The starting design is an 87-residue helical minibinder that sits against a peptidylprolyl isomerase, with its second helix supplying most of the interface and its third helix resting at one edge. All structures and effects described here are computed rather than measured, with each effect reflecting how a predicted interface is rated.

Target sequence: MSQVEIQRITPGDGKTFPKTGDLVSIHYVGTLENGKKFDSSRDRGKPFQTNIGVGQVIKGWDEAIPKLSLGEVARLTIPGPLAYGSRGFPGLIPPNATLIFEVELLGIN

Starting binder sequence: MSEEERKEFIEKLKELEKYLEEKLEEAEEEGKKPQIPFIELFQKILEVYDLLVENEEEFAEILVNIQTVENAKKLLKIVRKALKKLQ

Co-folded model of the target and the binder:
């Protein structure tokens, strides 16, 4: 079974976790396994906001972000089936690509 | 394609159209490049990819450069073309 691997880097408060449907504020940098960056909120200079657990982002985020507490920095290793699958985005995200996200959970609601 | 699938695709394409319109309007108002997170954009494109793409190489170039007004407008034009075909 495919699972997101979570490597904790900086602990959060250990108490406040996103619930399904919560609006989360996240800084992230996304790379392919070879280190090539494909997306970064930090390059845009503005946290990304999304409702979590409801399919607005890849399944790997919906499964992993609720397991982080407020303030946590973690590295997520997301296998292809929990990301963009066998289609990918030709020329950008290879088929079945594992994605690496370093995420910082800045806010919940 | 079933009528339910057609209706669902139209809804997804209209959502993508509105999303791109809003991003372009924000960019114009702020005098900045569009701010289009890939994690958000790719989620909106995934189920309608085959309706949008005629040439994969050209489409990839648009996505690689999506943080420009020129390429965001190209994608919006592609979305509108797909909507016209389905409606």

The binder's Ile39 reaches into a hydrophobic pocket formed by the target's Tyr28, Phe48, Val57, Ile58, Trp61 and Phe101. Beside it, the backbone of binder residues 38 and 39 hydrogen bonds to target Asp39, while binder Gln43 hydrogen bonds to the backbone of target Gly55 and Val57. Further along, the binder's Phe42, Ile45, Leu46 and Tyr49 gather around Phe89, part of a target loop that includes residues Tyr84 to Ile93. Each variant is built on the incumbent, the best design so far, and compared with it.

Pro37Leu + Phe42Gln is predicted to bind far more weakly than the starting design. Pro37 normally rests against the target's Arg44 and Phe48, and Phe42 against its Tyr84, Phe89 and Leu92. The variant cannot be placed reliably on the target, so its contacts are unknown. Losing proline's rigidity or putting a polar amide on a hydrophobic patch could each be responsible.

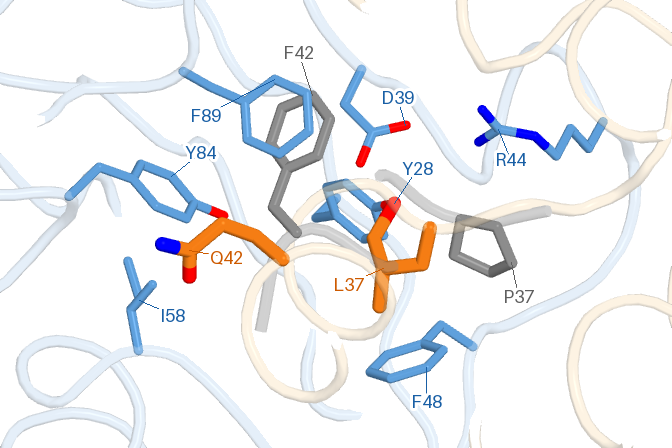
Pro37Leu and Phe42Gln near target Arg44, Phe48, Tyr84 and Phe89, with old side chains gray, new ones orange and target residues blue. The close-ups each come from a single predicted structure, whose polar contacts are dashed; the discussion ignores those that don't recur across predictions.

Phe42Trp gives a large predicted loss. The indole keeps target Tyr84 and Phe89 as partners but exchanges Leu92 for Arg87 and Gly88. Meanwhile, binder Ile45 and Leu46 come away from target Phe89, and Ile39 from target Tyr28. The larger ring probably props the helix off the surface.

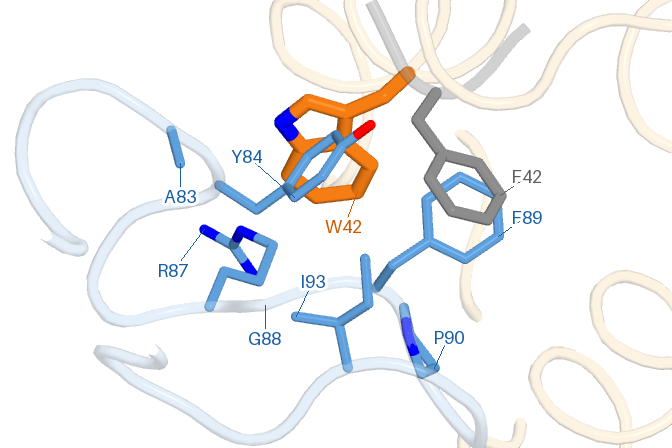
Phe42Trp beside the target's Tyr84, Arg87, Gly88 and Phe89.

Tyr49Asp + Asp50Tyr is predicted to impair binding severely. Tyr49 lies against the target's Arg87, Phe89 and Pro90, and Asp50 forms a salt bridge with Arg87. Once swapped, neither residue holds a lasting contact, and binder Leu46 also loses Phe89. The same ring and charge are present, but apparently out of reach of their partners.

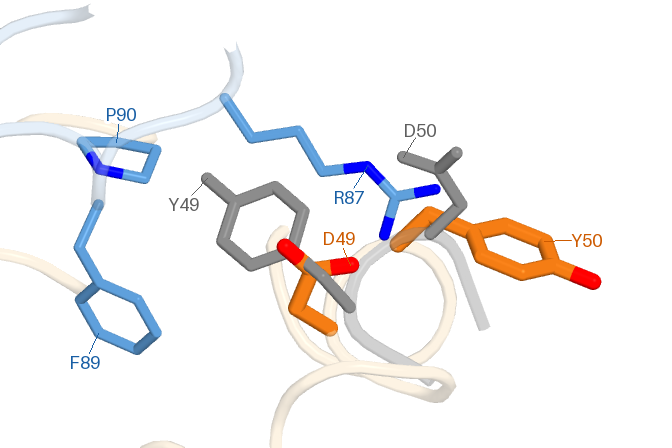
Tyr49Asp and Asp50Tyr with target Arg87, Phe89 and Pro90.

Phe42Leu is predicted to bind more tightly and becomes the incumbent. Leucine meets the same target residues as phenylalanine, Tyr84, Phe89 and Leu92, while binder Tyr49 loses touch with target Pro90. These contacts alone do not explain the gain, but a smaller hydrophobic side chain may fit the loop more comfortably, which would agree with the tryptophan result.

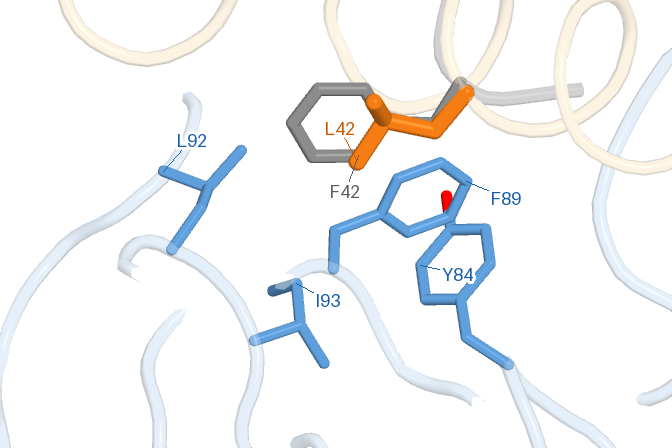
Phe42Leu among the target's Tyr84, Phe89, Leu92 and Ile93.

Ile39Val + Glu47Met leaves predicted binding about the same and is not kept. Valine, shorter by one carbon, stays in the target pocket but no longer reaches Val57 or Ile58. Glu47 only grazes target Gly55, and methionine finds no stable partner. Binder Gln43 regains the hydrogen bonds seen in the starting design, which might offset the reduced packing.

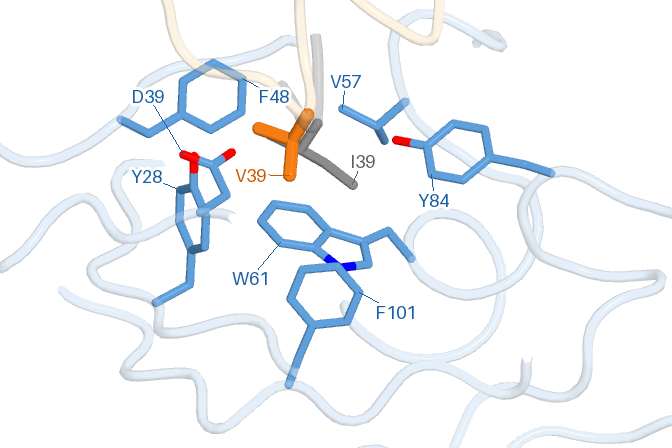
Ile39Val with target Tyr28, Phe48, Val57, Trp61 and Phe101.

Leu46Tyr brings a predicted gain and is carried forward alongside Leu42. Leucine offers only nonpolar contact with the target's Tyr84 and Phe89. Tyrosine preserves this, extends to Arg87, and adds a hydrogen bond to the Tyr84 backbone and a backbone hydrogen bond with Arg87. Elsewhere in the binder, Gln43 recovers its hydrogen bonds and Tyr49 its contact with target Pro90, although Asp50 loses its salt bridge and Leu63 leaves target Phe89. A ring with a polar tip seems well suited to a loop that exposes both aromatic side chains and backbone.

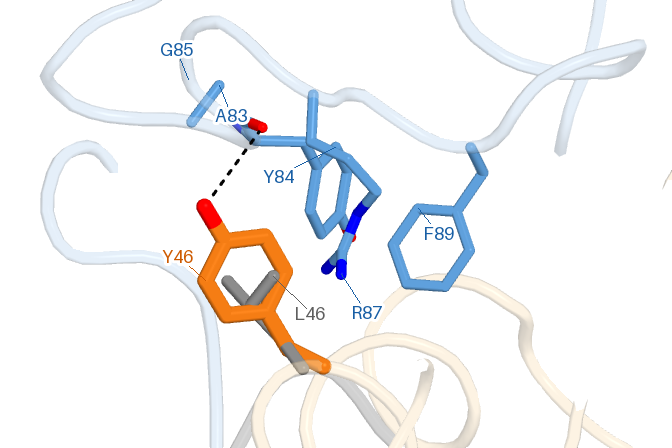
Leu46Tyr next to target Tyr84, Gly85, Arg87 and Phe89.

With Gln43Pro + Tyr46Asp, the design is predicted to bind more weakly. Proline touches the target's Val57 and Tyr84, but it cannot make glutamine's hydrogen bonds and may strain the helix. Aspartate forms a salt bridge with target Arg87 and still meets Phe89, yet gives up tyrosine's hold on Tyr84. The new charge pair appears insufficient to cover the combined losses.

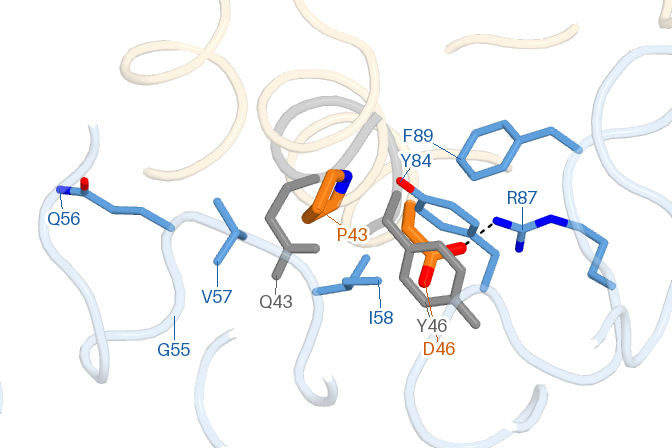
Gln43Pro and Tyr46Asp with the target's Gly55, Val57, Tyr84 and Arg87.

Leu42Phe, a return to the original residue, is predicted to impair binding. The target partners remain Tyr84, Phe89 and Leu92, though Leu92 now touches binder Val64 and loses binder Phe38. The preference for leucine therefore holds with either leucine or tyrosine at position 46, and probably reflects the shape of the fit.

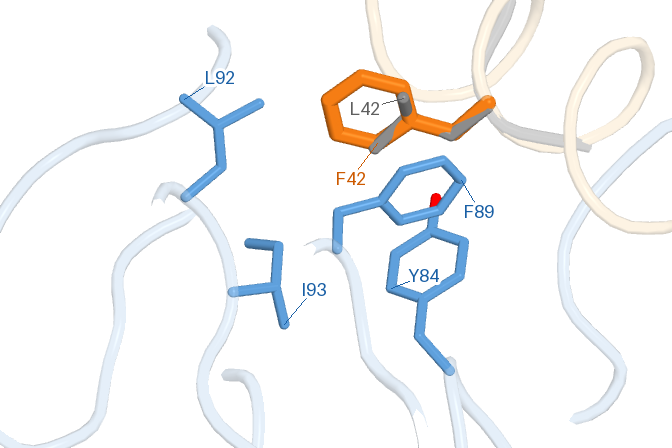
Leu42Phe amid target Tyr84, Phe89, Leu92 and Ile93.

Phe38Leu + Gln43Ala makes no appreciable difference to predicted binding, so the incumbent stays. The binder's Phe38 lies against the target's own Phe38, Asp39 and Leu92, whereas leucine retains only Asp39, backbone hydrogen bond included. Alanine at 43 still touches target Val57 but lacks glutamine's hydrogen bonds. Either both mutations are harmless or their effects cancel.

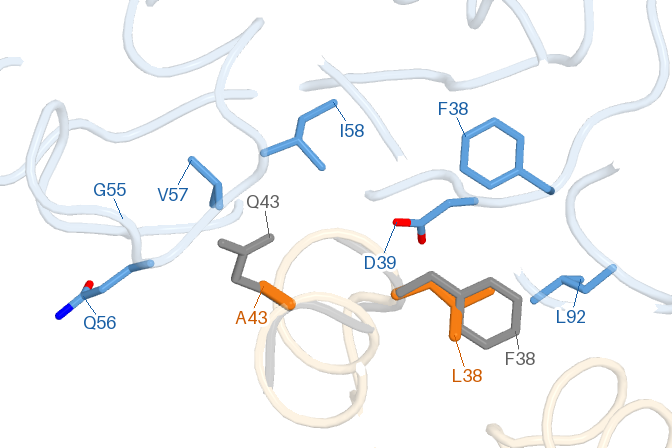
Phe38Leu and Gln43Ala near target Phe38, Asp39, Gly55, Val57 and Leu92.

Gln43Ala alone produces a large predicted loss. The hydrogen bonds to target Gly55 and Val57 disappear, as does the contact with Gln56. Further away, binder Tyr46 loses its bond to the target's Tyr84 backbone and Ala60 leaves target Gly91. Glutamine's amide thus appears to be an important anchor. Since this variant differs from the previous one only at position 38, Leu38 seems to have compensated there.

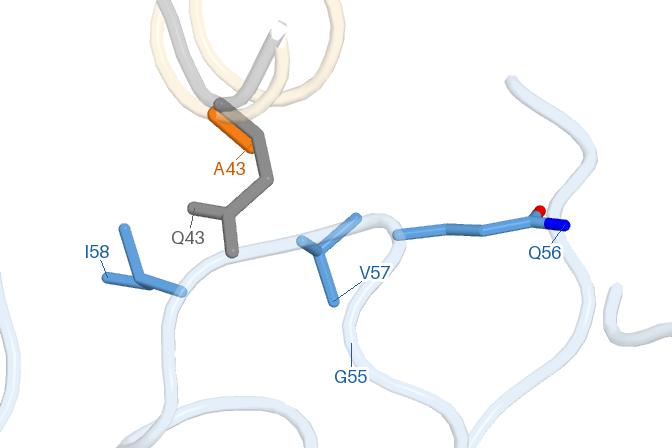
Gln43Ala beside the target's Gly55, Gln56, Val57 and Ile58.

Phe38Arg + Gln43Asp is predicted to bind much more weakly. Arginine keeps the link to target Asp39 and trades the ring's other packing for a hydrogen bond to the backbone of target Phe38. Aspartate makes no persistent contact. It is shorter than glutamine and cannot donate a side-chain hydrogen bond, which makes it a plausible cause, though arginine may contribute.

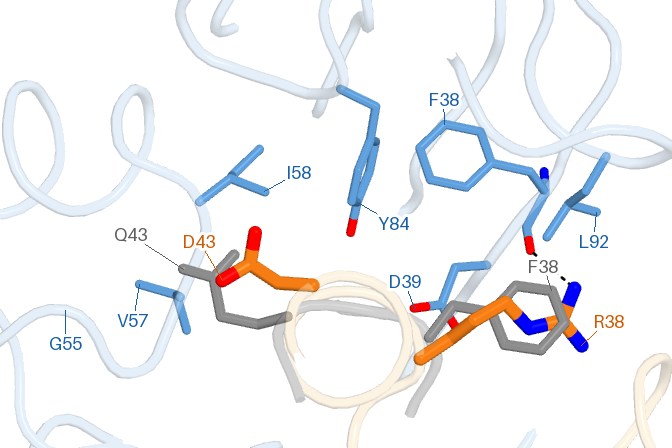
Phe38Arg and Gln43Asp with target Phe38, Asp39, Gly55 and Val57.

Phe38Leu + Val64Lys is predicted to improve binding, and both mutations join the incumbent. Leu38 again keeps target Asp39 while releasing target Phe38 and Leu92. Where Val64 only brushes the target's Gly91 and Leu92, the longer lysine hydrogen bonds to the Gly91 backbone, although it also approaches the like charge of target Lys36. The alanine variants suggest that Leu38 helps, for reasons its contacts do not reveal, but each mutation's share here is unknown.

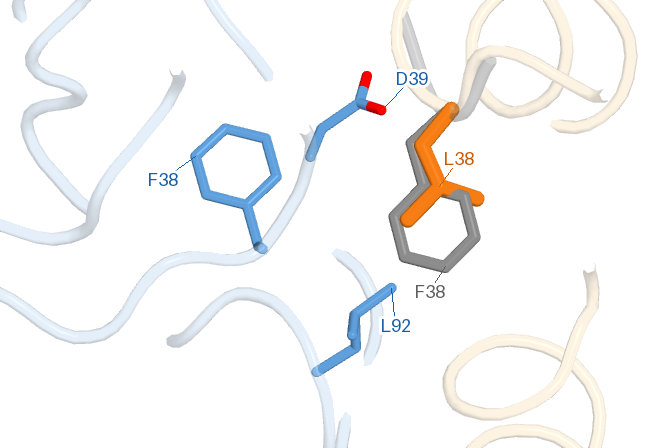
Phe38Leu alongside the target's Phe38, Asp39 and Leu92.

For Pro37Ala + Glu56Pro, predicted binding is essentially unchanged, and the pair is set aside. Alanine keeps target Phe48 but loses Arg44, and proline at 56 only skims target Pro90, against which glutamate rests. Binder Lys64 picks up contact with target Leu92. These peripheral positions appear tolerant, at least when changed together.

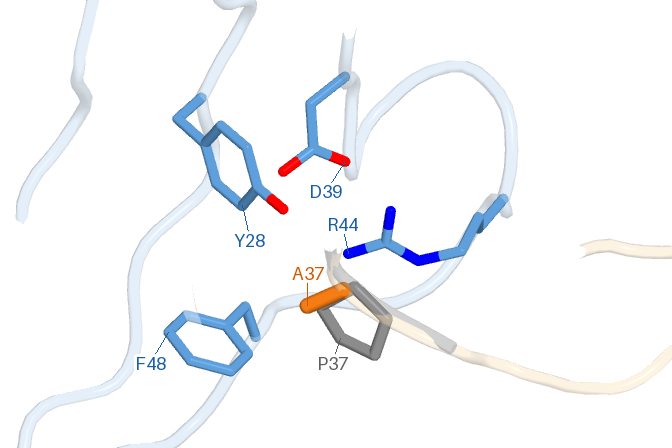
Pro37Ala near target Tyr28, Asp39, Arg44 and Phe48.

Leu42Asn + Ala60Leu causes a large predicted loss. Asparagine stays against the target's Tyr84 and Phe89 but loses Leu92, while position 60 shifts from target Gly91 to Pro90. Binder Ile45 leaves target Phe89, and Tyr46 loses its hydrogen bond to target Tyr84. New contacts, including a salt bridge from binder Glu30 to target Lys46, do not compensate. Polarity at 42, bulk at 60, or both may unsettle the fit against the loop.

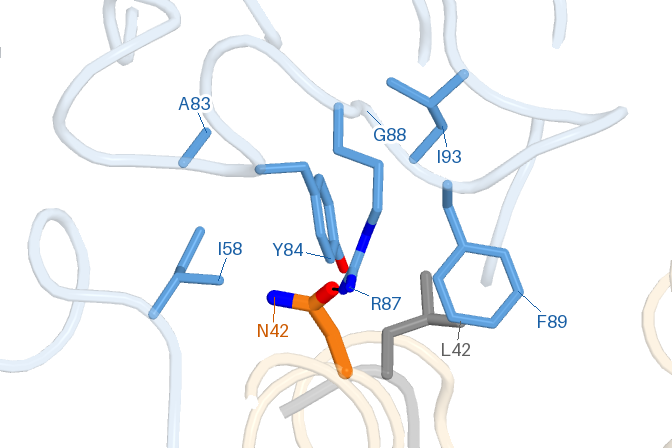
Leu42Asn with the target's Ile58, Tyr84, Phe89 and Ile93.

Leu38Lys is predicted to bind about as tightly as the incumbent, which keeps its leucine. Lysine preserves the contacts with target Asp39 and adds a hydrogen bond to the backbone of target Phe38. An extra hydrogen bond need not pay off, perhaps because the charged group must shed water to form it.

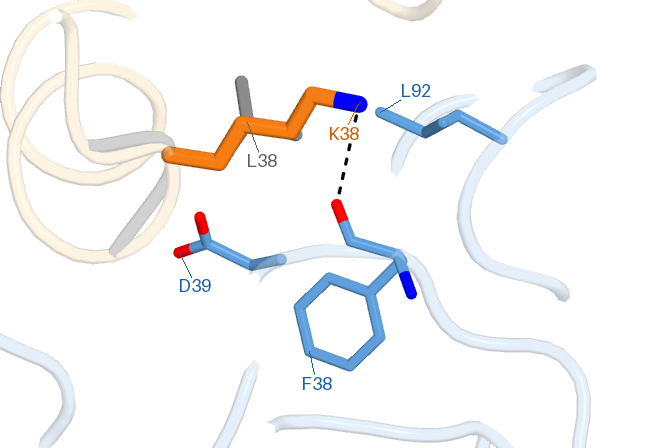
Leu38Lys beside target Phe38, Asp39 and Leu92.

Gln67Asn is neutral for predicted binding and is not adopted. The shorter amide scarcely reaches target Arg44, which glutamine lies against, and binder Gln35 loses a hydrogen bond to that arginine's backbone. This edge of the interface seems to contribute little.

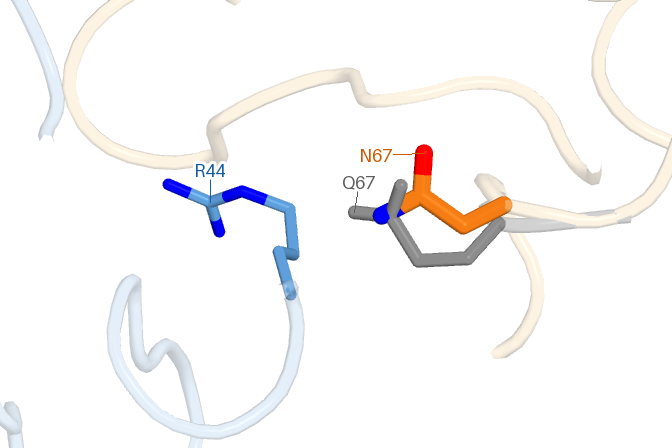
Gln67Asn and the target's Arg44.

Leu38His + Ala60Ile is predicted to impair binding. Histidine makes the same contacts as lysine at this position. Isoleucine spreads beyond alanine's target partner, Gly91, onto Phe89 and Pro90, while binder Tyr49 and Leu63 lose target Pro90 and Leu92, respectively. Bulk at 60 may displace its neighbors from the loop, although neither mutation is tested alone.

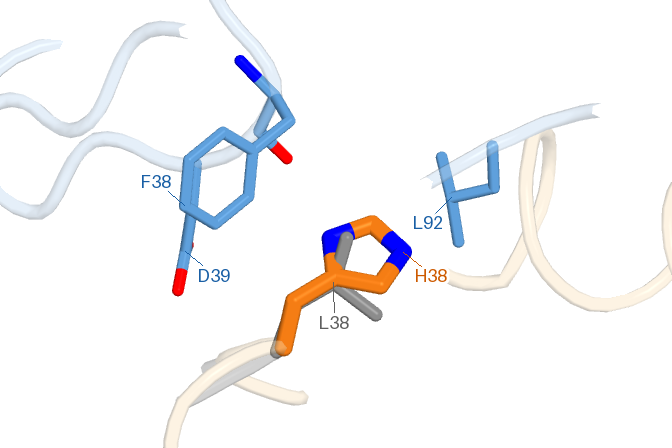
Leu38His with target Phe38, Asp39 and Leu92.

Leu38Tyr + Gln43Glu results in a predicted loss. Tyrosine restores ring contact with target Phe38. Glutamate still lies along target Gln56 and Val57, but the hydrogen bonds to the backbone there are gone. Because glutamate has nearly glutamine's shape without its donor group, the result fits a need for the amide, though the ring at 38 may also carry a cost.

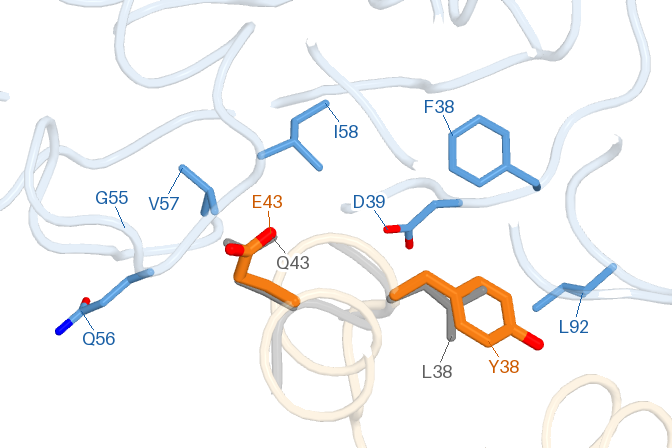
Leu38Tyr and Gln43Glu near target Phe38, Asp39, Gly55, Gln56 and Val57.

The best design overall carries Phe38Leu + Phe42Leu + Leu46Tyr + Val64Lys. It is predicted to bind far more tightly than the starting design, and its interface is modelled with confidence.

Final binder sequence: MSEEERKEFIEKLKELEKYLEEKLEEAEEEGKKPQIPLIELLQKIYEVYDLLVENEEEFAEILKNIQTVENAKKLLKIVRKALKKLQ

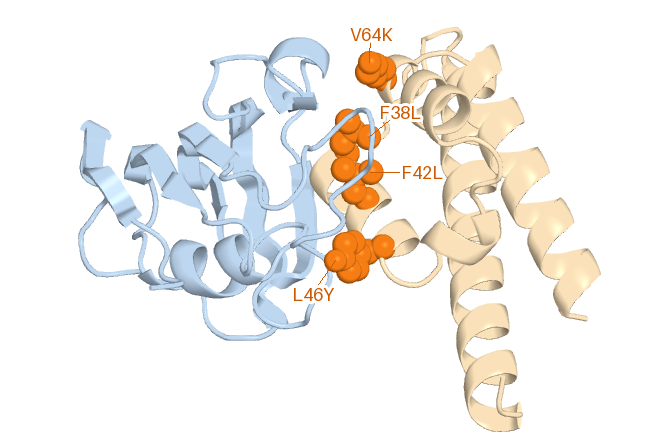
The whole final complex, with the target pale blue, the binder pale orange and side chains that differ from the start as orange spheres.

Against this target, the predictions favor a binder helix that carries the interface on positions 39, 42, 43 and 46. Position 39 fills the aromatic pocket with a branched hydrophobic residue, isoleucine or possibly valine, while the adjoining backbone bonds to target Asp39. At 42, leucine is preferred to phenylalanine, and tryptophan fares far worse than either. Glutamine at 43 supplies hydrogen bonds to the backbone of target Gly55 and Val57, and tyrosine at 46 combines packing with hydrogen bonding at target Tyr84 and Arg87.

Around this core, the predictions favor leucine or lysine at binder position 38 and keeping Tyr49 against the target loop, with Lys64 supported only in combination with Leu38. Binder positions 37, 47, 56 and 67 show some latitude. The clearest things to avoid are a large ring at 42 and loss of the amide at 43. Paired mutations also argue, less directly, against polar residues at 42, bulky ones at 60, and exchanging the residues at 49 and 50.